User: The target is a DUF5753 domain-containing protein from an unclassified Micromonospora, possibly just one domain of it.

Target sequence: MLREATMLRWYEHGWVPGLLQTEAYVRAVYACNDRISTEEAERRVVRRLEQQRVLDGENLSLLVATLDESVLRRPIGGPKVMREQVLHLANLAAEHPRVRLHVVPSSAGAYAGLDGPFIIARVTGGEEVVYLDNQLLGQVVARETDIAEVRDVWEAILGEALAPQQSIDKLMEVAETWI

Starting nanobody: QVQLQESGGGLVQAGGSLRLSCAASERTLFIDRMGWFRQGPGKEREFAAAIILDDGSTYYADSVKGRFTISRDNDKNTVYLQMNSLKPDDTAVYYCAAELPNLFNRPTPPGFPNYWGQGTQVTVSS

Predicted complex (target, then binder):
């Protein structure tokens, strides 16, 4: 179903966005869940990686991700996993024609994005929807007044973020801090 | 919000067949998995069948394996449950369910679909 998206705007302040994760990072994510078997965790890793094929599809024209700097500094899976993950983000931003990354630096302080992550997806035909997640259930929001509110939050976040090249430089800098 | 509409329930004699349908609303961009749960008289709701919409992988409860087949039509945002060799014990309200993908890295507890249909009654007479 994500293959129907023509554009994605993705804000995260806790995790690397699922479509941008390395295999090692994905495995570290599922290692937090003691309630699933090793076999089920492996199945979930495979599914997460398969979902990433949307980046190779021709329907998606652009993915724009805004990441709080803390996403890059949380030691998920340990230093080696994080170094690989941050370098992967830098490579996608530099090399992938349809991926753009913006880092919100720690110096921004309090800003609108701190309330939580979200995705704004545009589909074929131009309609947009918002995907939210939470501690209980995820939800898709299609009511135009709510989508407009989330678009305003996106603009506020982007106004606090580094430009694309500055963000690549920041990613490379942070990667060097992981040993 | 995702809305799920079941259809195809009814009364059938033992040994017969029914086909259930579940249509999701046209705003279902992010659905990862769809499936069927059932609740028999005086029983708790139990898993029956599920399908992963992206790759077509299917899962069945032991009680329905070999008799029930789940399938999908992604263009119509619809899943089907073909129920063959029906038994009186298959009498239940059948609920369609949908699960969102875990894109935000939070583990979703097993068995907690995000959305439920209203249910459709299936009655199997002897």
């Amino acid at each position: 179903m994500l293959r129907e998206a023509t554009m994605l705007r993705w804000y995260e302040h806790g995790w690397v966005p699922g479509l941008l994760q390395t295999e090692a990072y994905v495995r570290a994510v599922y290692a937090c869940n003691d309630r699933i078997s090793t076999e089920e965790a492996e199945r979930r890793v495979v599914r997460r990686l398969e979902q990433q094929r949307v980046l190779d599809g021709e329907n998606l024209s652009l993915l724009v991700a805004t990441l709080d700097e803390s996403v890059l500094r949380r030691p998920i899976g340990g230093p080696k996993v994080m170094r690989e993950q941050v370098l992967h983000l830098a490579n996608l931003a530099a090399e992938h024609p349809r991926v753009r990354l913006h880092v919100v630096p720690s110096s921004a302080g309090a800003y609108a994005g701190l309330d939580g992550p979200f995705i704004i997806a545009r589909v074929t035909g131009g309609e947009e929807v918002v995907y939210l997640d939470n501690q209980l259930l995820g939800q898709v929001v299609a009511r135009e007044t709510d989508i407009a509110e989330v678009r305003d939050v996106w603009e506020a976040i982007l106004g606090e973020a580094l430009a694309p090249q500055q963000s690549i430089d920041k990613l490379m800098e942070v990667a060097e801090t992981w040993i | 919000q995702v809305q799920l509409q079941e259809s195809g329930g009814g009364l059938v004699q033992a040994g017969g067949s029914l086909r259930l349908s579940c249509a999701a609303s046209e705003r279902t961009l992010f659905i990862d998995r769809m499936g069927w749960f059932r609740q028999g008289p005086g029983k708790e709701r139990e898993f029956a069948a599920a399908i992963i919409l992206d790759d077509g992988s299917t899962y069945y409860a032991d009680s329905v394996k070999g008799r029930f087949t789940i399938s999908r039509d992604n263009d119509k945002n619809t899943v089907y449950l073909q129920m063959n060799s029906l038994k009186p014990d298959d009498t239940a309200v059948y609920y369609c369910a949908a699960e969102l993908p875990n894109l935000f890295n939070r583990p979703t507890p097993p068995g907690f679909p995000n959305y439920w249909g209203q249910g459709t009654q299936v009655t199997v007479s002897s």

What is the site like?

Model: Numbering each chain sequentially, it includes a largely hydrophobic strand surface (target W10, I119, A121, V129, Y131 and V140), the N-terminus, and a helix bearing R44, R47 and R48. The nanobody approaches mainly through CDR1 and CDR3. All structures and binding effects here are model predictions, not experimental findings.

User: What does R33Y/I52L do to the nanobody?

Model: Predicted binding is essentially unchanged. In CDR1, Y33 removes a positive charge near target R47 but finds no lasting partner. In CDR2, L52 rests against that arginine, which I52 only grazes. The starting design remains the current lead.

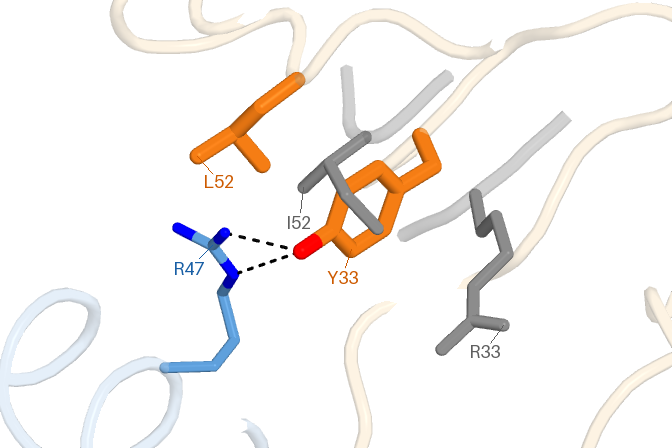
R33Y/I52L near target R47, with old side chains gray, new ones orange and target residues blue. Throughout, dashed lines are the polar contacts of just the one model drawn; the text goes by what most predictions agree on, which may be fewer bonds.

User: And D32N/N102F?

Model: This candidate is expected to be a weaker binder. In the current lead, D32 in CDR1 forms a salt bridge with target R47, and the backbone of N102 in CDR3 hydrogen-bonds to target R48. Lost charge or added bulk could matter, but the candidate cannot be placed reliably.

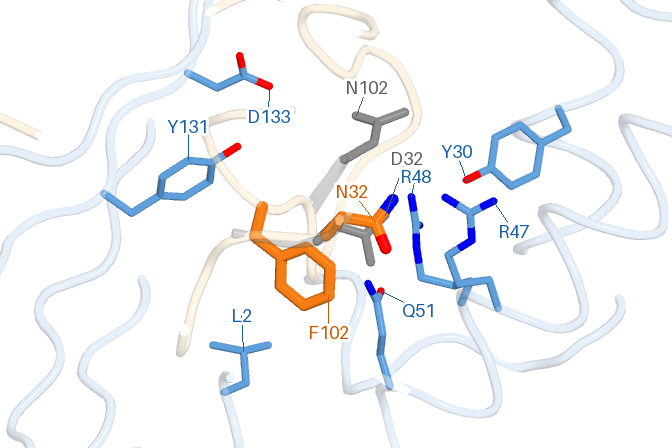
D32N/N102F laid onto the earlier design's pose, near target Y30, R47, R48 and Q51.

User: What about I52R/L53F, both in CDR2?

Model: Binding is predicted to stay about level. F53 lies against target M1, which L53 only brushes, while R52 contacts target R47 but brings like charges together. These effects may offset each other.

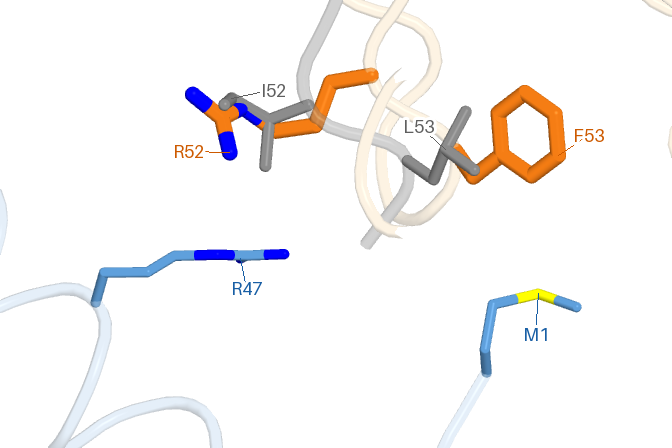
I52R/L53F beside target M1 and R47.

User: How does N105L/N114L in CDR3 fare?

Model: It is predicted to weaken binding. Binder N105 sits against target W15 and V29 and hydrogen-bonds to Q21 and R48, while binder N114 touches target L137. Leucine cannot make those side-chain bonds, a plausible cost, though the candidate's pose is uncertain.

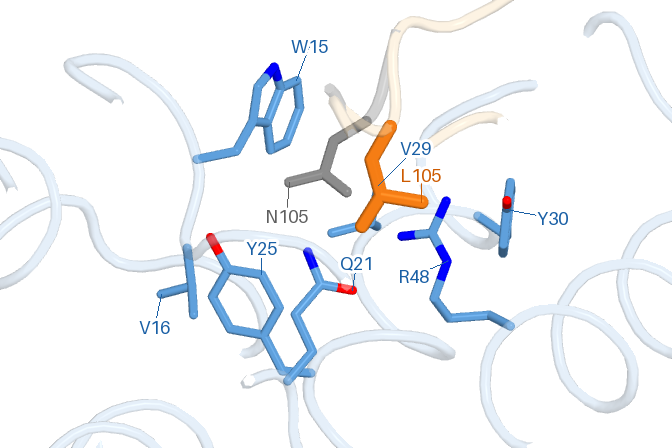
N105L among target W15, Q21, V29 and R48.

User: What happens with L29V/P107Y?

Model: The pair is predicted to strengthen binding and becomes the current lead. In CDR1, binder V29 keeps leucine's contacts with target E4, V123 and V129, adds A5 and A121, and bonds backbone to backbone with M1. The shorter side chain may let the loop settle closer. In CDR3, the Y107 backbone hydrogen-bonds to target N33, which proline scarcely reaches. Either mutation could be responsible.

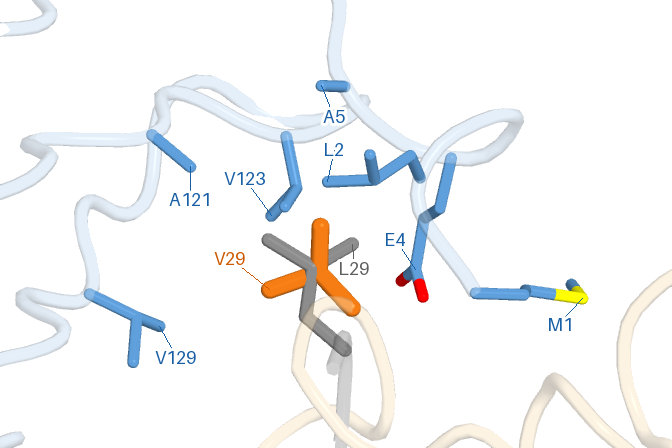
L29V with target M1, E4, A5, A121, V123 and V129.

User: From there, what does F104A/Y107H do?

Model: It leaves predicted binding much the same. In CDR3, A104 keeps a backbone bond to target W15 and contact with D133, but gives up phenylalanine's contacts with P117, F118, I119 and Y131. H107 loses the bond to target N33. The contacts do not explain why these losses cost so little.

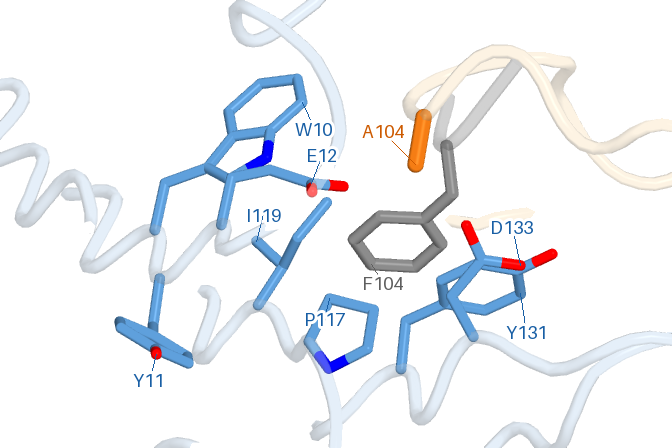
F104A near target P117, I119, Y131 and D133.

User: And D32S/P109V?

Model: No real change in binding is expected. S32 replaces the salt bridge to target R47 with a hydrogen bond and loses aspartate's bond to target Q51. In CDR3, V109 touches target I36 and R44, as proline does. A small polar residue seems adequate at binder position 32.

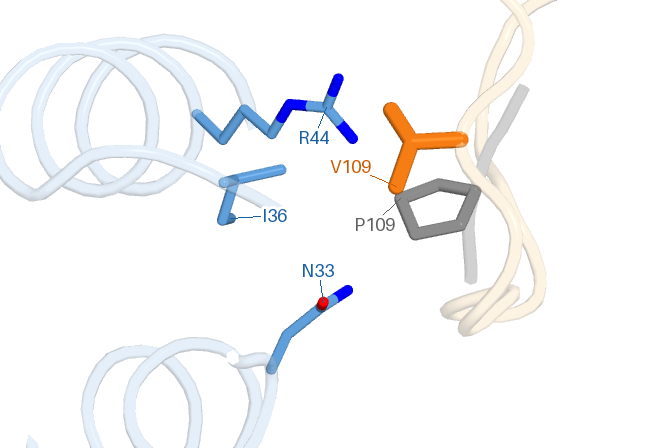
P109V beside target N33, I36 and R44.

User: What about F30D/Y107D?

Model: This candidate is expected to be a much weaker binder, and its pose is unresolved. In the current lead, F30 in CDR1 nestles among target L2, I119, A121, V129, Y131 and V140. Burying a carboxylate there would probably be costly, although replacing binder Y107 may contribute too.

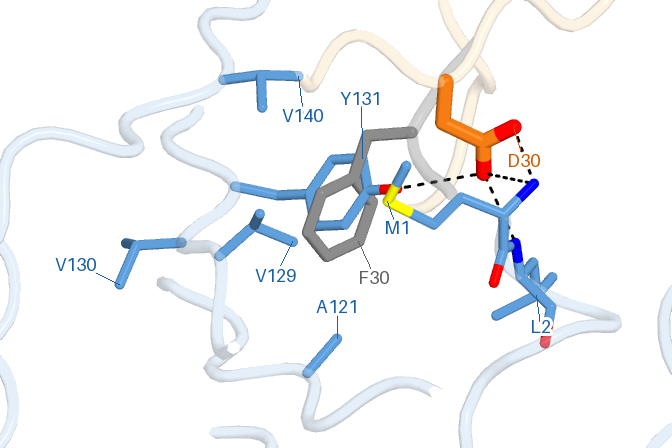
F30D among target L2, A121, V129, Y131 and V140.

User: How does D54R/L100K turn out?

Model: It is predicted to weaken binding sharply. D54 in CDR2 forms a salt bridge with target R3, and L100 in CDR3 lies against target Y131, G138 and V140. The mutations would put a positive charge beside an arginine and another on a hydrophobic patch. Both look unfavorable, but no dependable pose shows what happens.

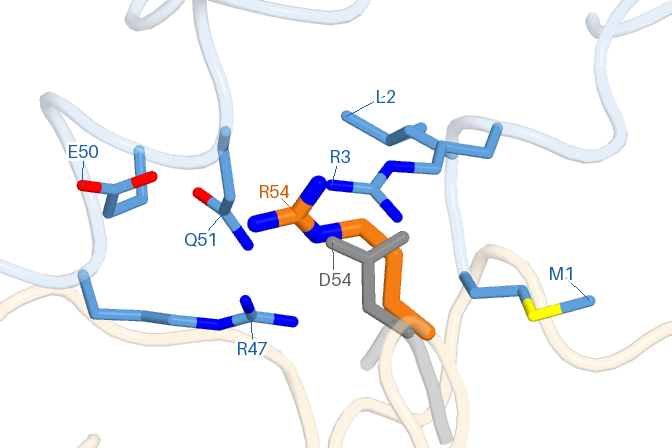
D54R laid onto the earlier design's pose, near target M1, R3 and R47.

User: What does L103F/F104Y do in CDR3?

Model: Predicted binding hardly moves. F103 touches the same target residues as leucine: L2, W10, I119 and Y131. Y104 sits against target W15 and D133 but leaves P117, F118, I119 and Y131. The current lead stays.

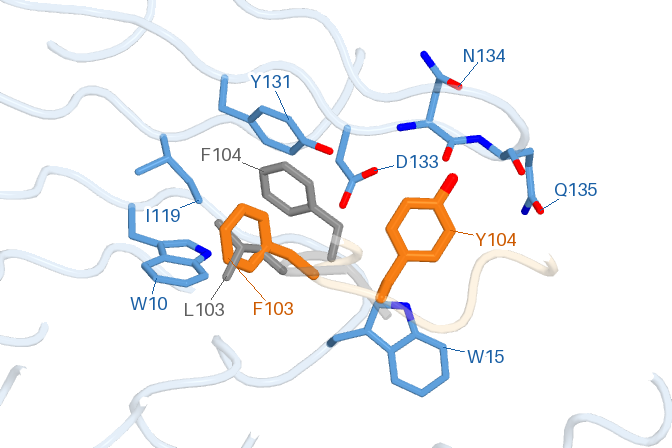
L103F/F104Y with target W10, W15, I119, Y131 and D133.

User: And N102V/N114K?

Model: This is expected to bind about as well as the current lead. V102 keeps the backbone bond to target R48, adds one to Y30, and rests along R44, R47 and R48. K114 almost loses touch with target L137, and binder P101 loses its backbone bond to target Y131. Gains and losses may balance.

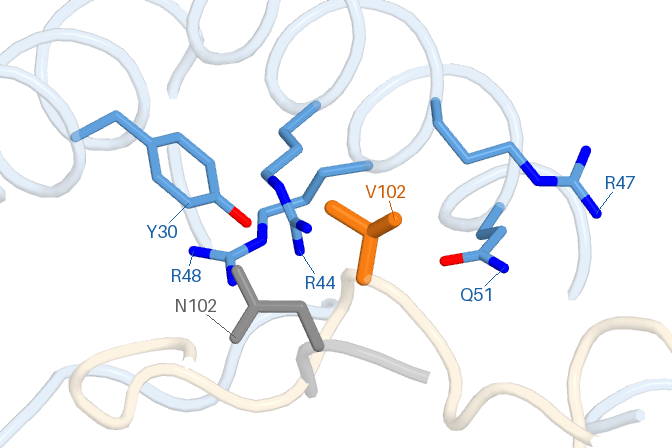
N102V near target Y30, R44, R47 and R48, with the old binder laid onto the new pose.

User: What comes of V29N/L53P?

Model: Weaker binding is predicted. Binder N29 keeps the backbone bond with target M1 and hydrogen-bonds to E4, but abandons valine's contacts with A5, A121, V123 and V129. P53 loses leucine's contact with target M1. The new polar bond apparently does not repay the lost hydrophobic packing.

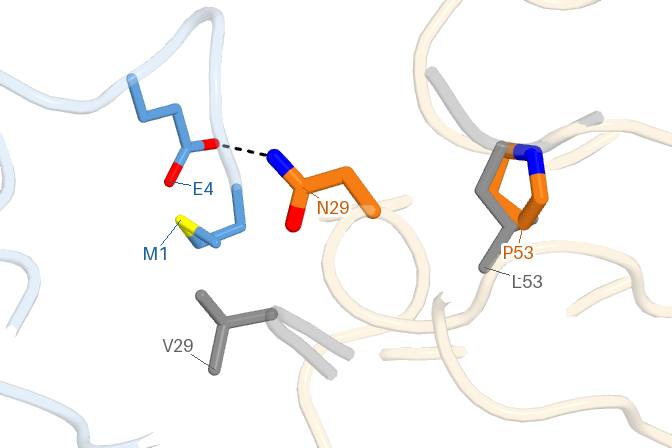
V29N/L53P near target M1 and E4, with the old binder laid onto the new pose.

User: What about P101M/P109D in CDR3?

Model: This candidate is expected to be a stronger binder and takes over as the current lead. M101 preserves the backbone bond to target Y131, and its flexible, nonpolar side chain reaches M1 and L2. D109 trades proline's packing against target I36 and R44 for a backbone bond to R44. Its charge may suit that arginine-rich helix, though no salt bridge appears and neither mutation is tested alone.

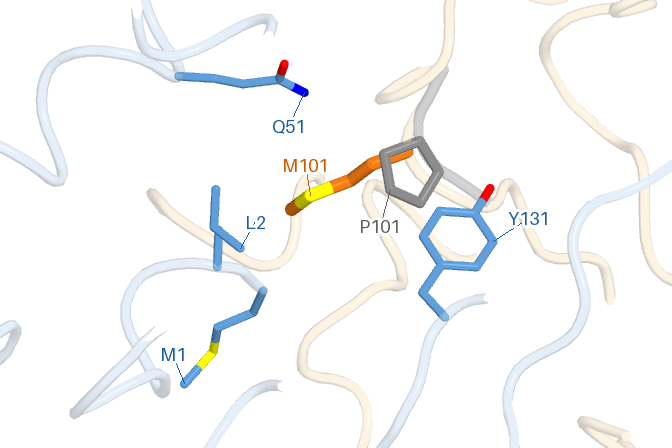
P101M with target M1, L2 and Y131.

User: How does E26M/L103F compare with that?

Model: It is predicted to strengthen binding substantially, making it the current lead. In CDR1, M26 touches target V140 and A142 as glutamate does, but a nonpolar chain plausibly suits them better. F103 keeps target W10 and I119 and exchanges Y131 for L2. These modest shifts do not fully explain the gain. L103F brings no predicted benefit alongside F104Y, but that different background prevents crediting E26M alone.

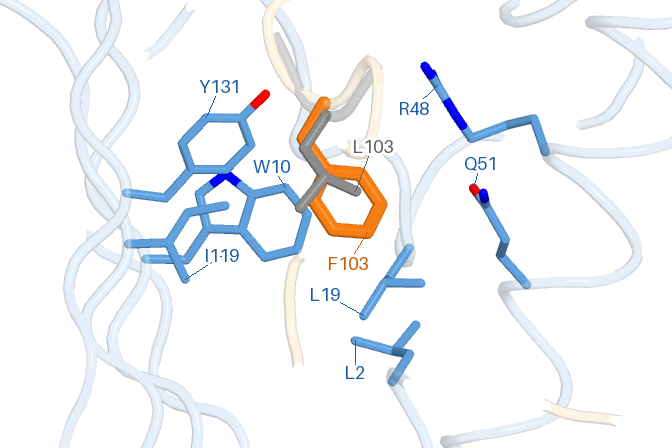
L103F among target L2, W10, I119 and Y131.

User: And D32E/F104Y?

Model: This pair is predicted to weaken binding. E32 still touches target R47 but loses the salt bridge and the bond to Q51, perhaps because it is too long. Y104 moves off target P117, F118 and I119 toward E12, which it hydrogen-bonds. F104Y is tolerated in an earlier candidate, which casts some suspicion on D32E without isolating it.

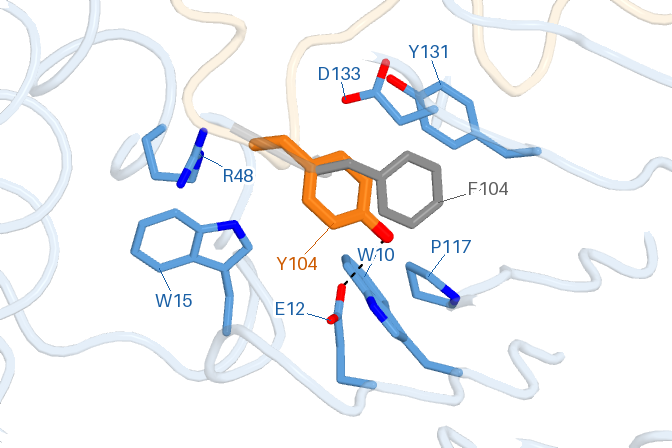
F104Y near target E12, W15, P117, Y131 and D133.

User: What does F30M/F104G do?

Model: The result is expected to be a far weaker binder. M30 retains target I119 and Y131 but loses A121, V129, V130 and V140. G104 gives up the ring's packing and makes only a backbone bond to target R48. Since alanine is tolerated at 104 earlier, the likelier causes are losing F30, glycine's flexibility, or removing both rings together.

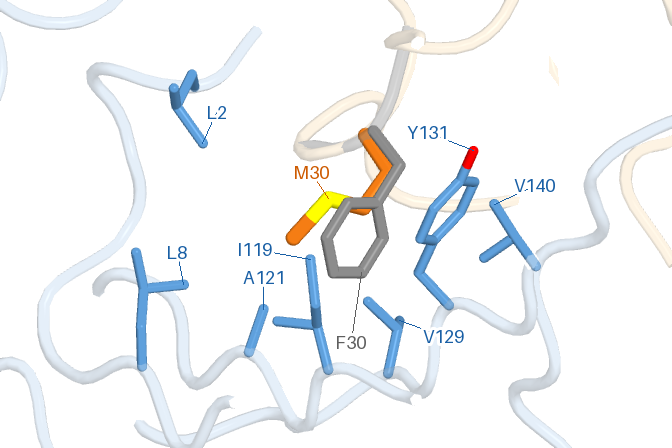
F30M among target I119, A121, V129, Y131 and V140.

User: What about D32F/Y107D?

Model: A large loss of binding is predicted. F32 lies against target R47 but cannot form aspartate's salt bridge or its bond to Q51. D107 hydrogen-bonds to target N33 and gains a salt bridge with R35, yet loses tyrosine's packing along N33, D34 and R35. Both candidates carrying Y107D fare badly, though always with another mutation.

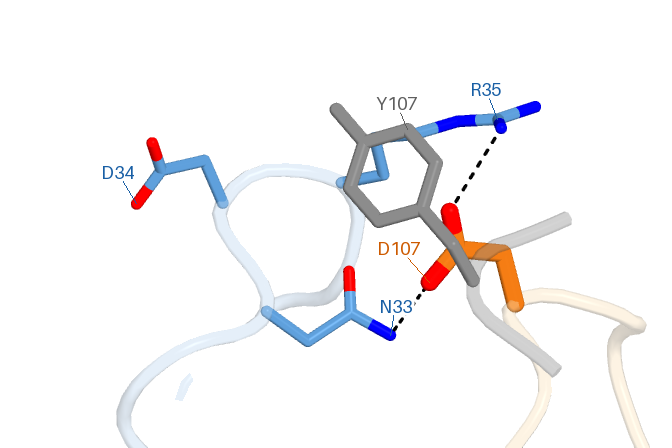
Y107D beside target N33, D34 and R35.

User: Which design comes out best, and what does this target want?

Model: The best carries E26M/L29V/P101M/L103F/P107Y/P109D. It has a confidently modelled interface and is expected to be a much stronger binder than the starting nanobody.

Final sequence: QVQLQESGGGLVQAGGSLRLSCAASMRTVFIDRMGWFRQGPGKEREFAAAIILDDGSTYYADSVKGRFTISRDNDKNTVYLQMNSLKPDDTAVYYCAAELMNFFNRYTDPGFPNYWGQGTQVTVSS

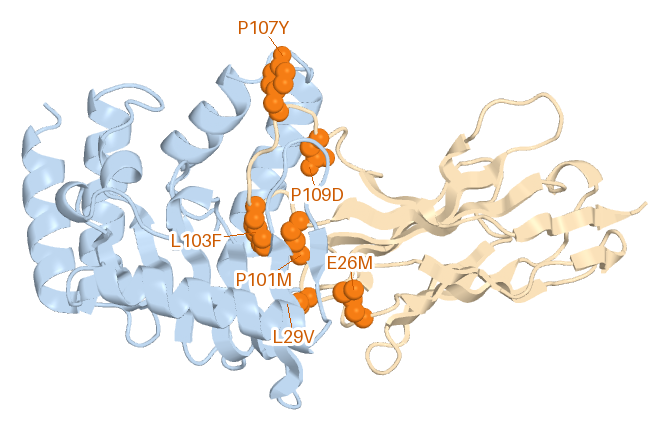
The final complex, with the target pale blue, the binder pale orange and side chains that differ from the start as orange spheres.

The predictions favor hydrophobic coverage of the target's strands and N-terminus: binder F30 among target A121, V129, Y131 and V140, a compact V29 beside it, M26 against target V140 and A142, and M101 and F103 toward target L2. Binder F104 packs broadly, although alanine and tyrosine are each tolerated in one pairing.

Around the target's arginines, they favor small polar or acidic binder residues: aspartate or serine at 32, asparagine at 105, and aspartate at 54 and 109. Tyrosine suits binder position 107 along the target's N33 to R35 loop, with histidine also tolerated.

They disfavor replacing binder F30, a polar residue at 29, longer or bulkier side chains at 32, positive charges at 54 and 100, glycine at 104, leucine at 105 and aspartate at 107. Because every mutation comes paired, these single-position preferences remain inferences.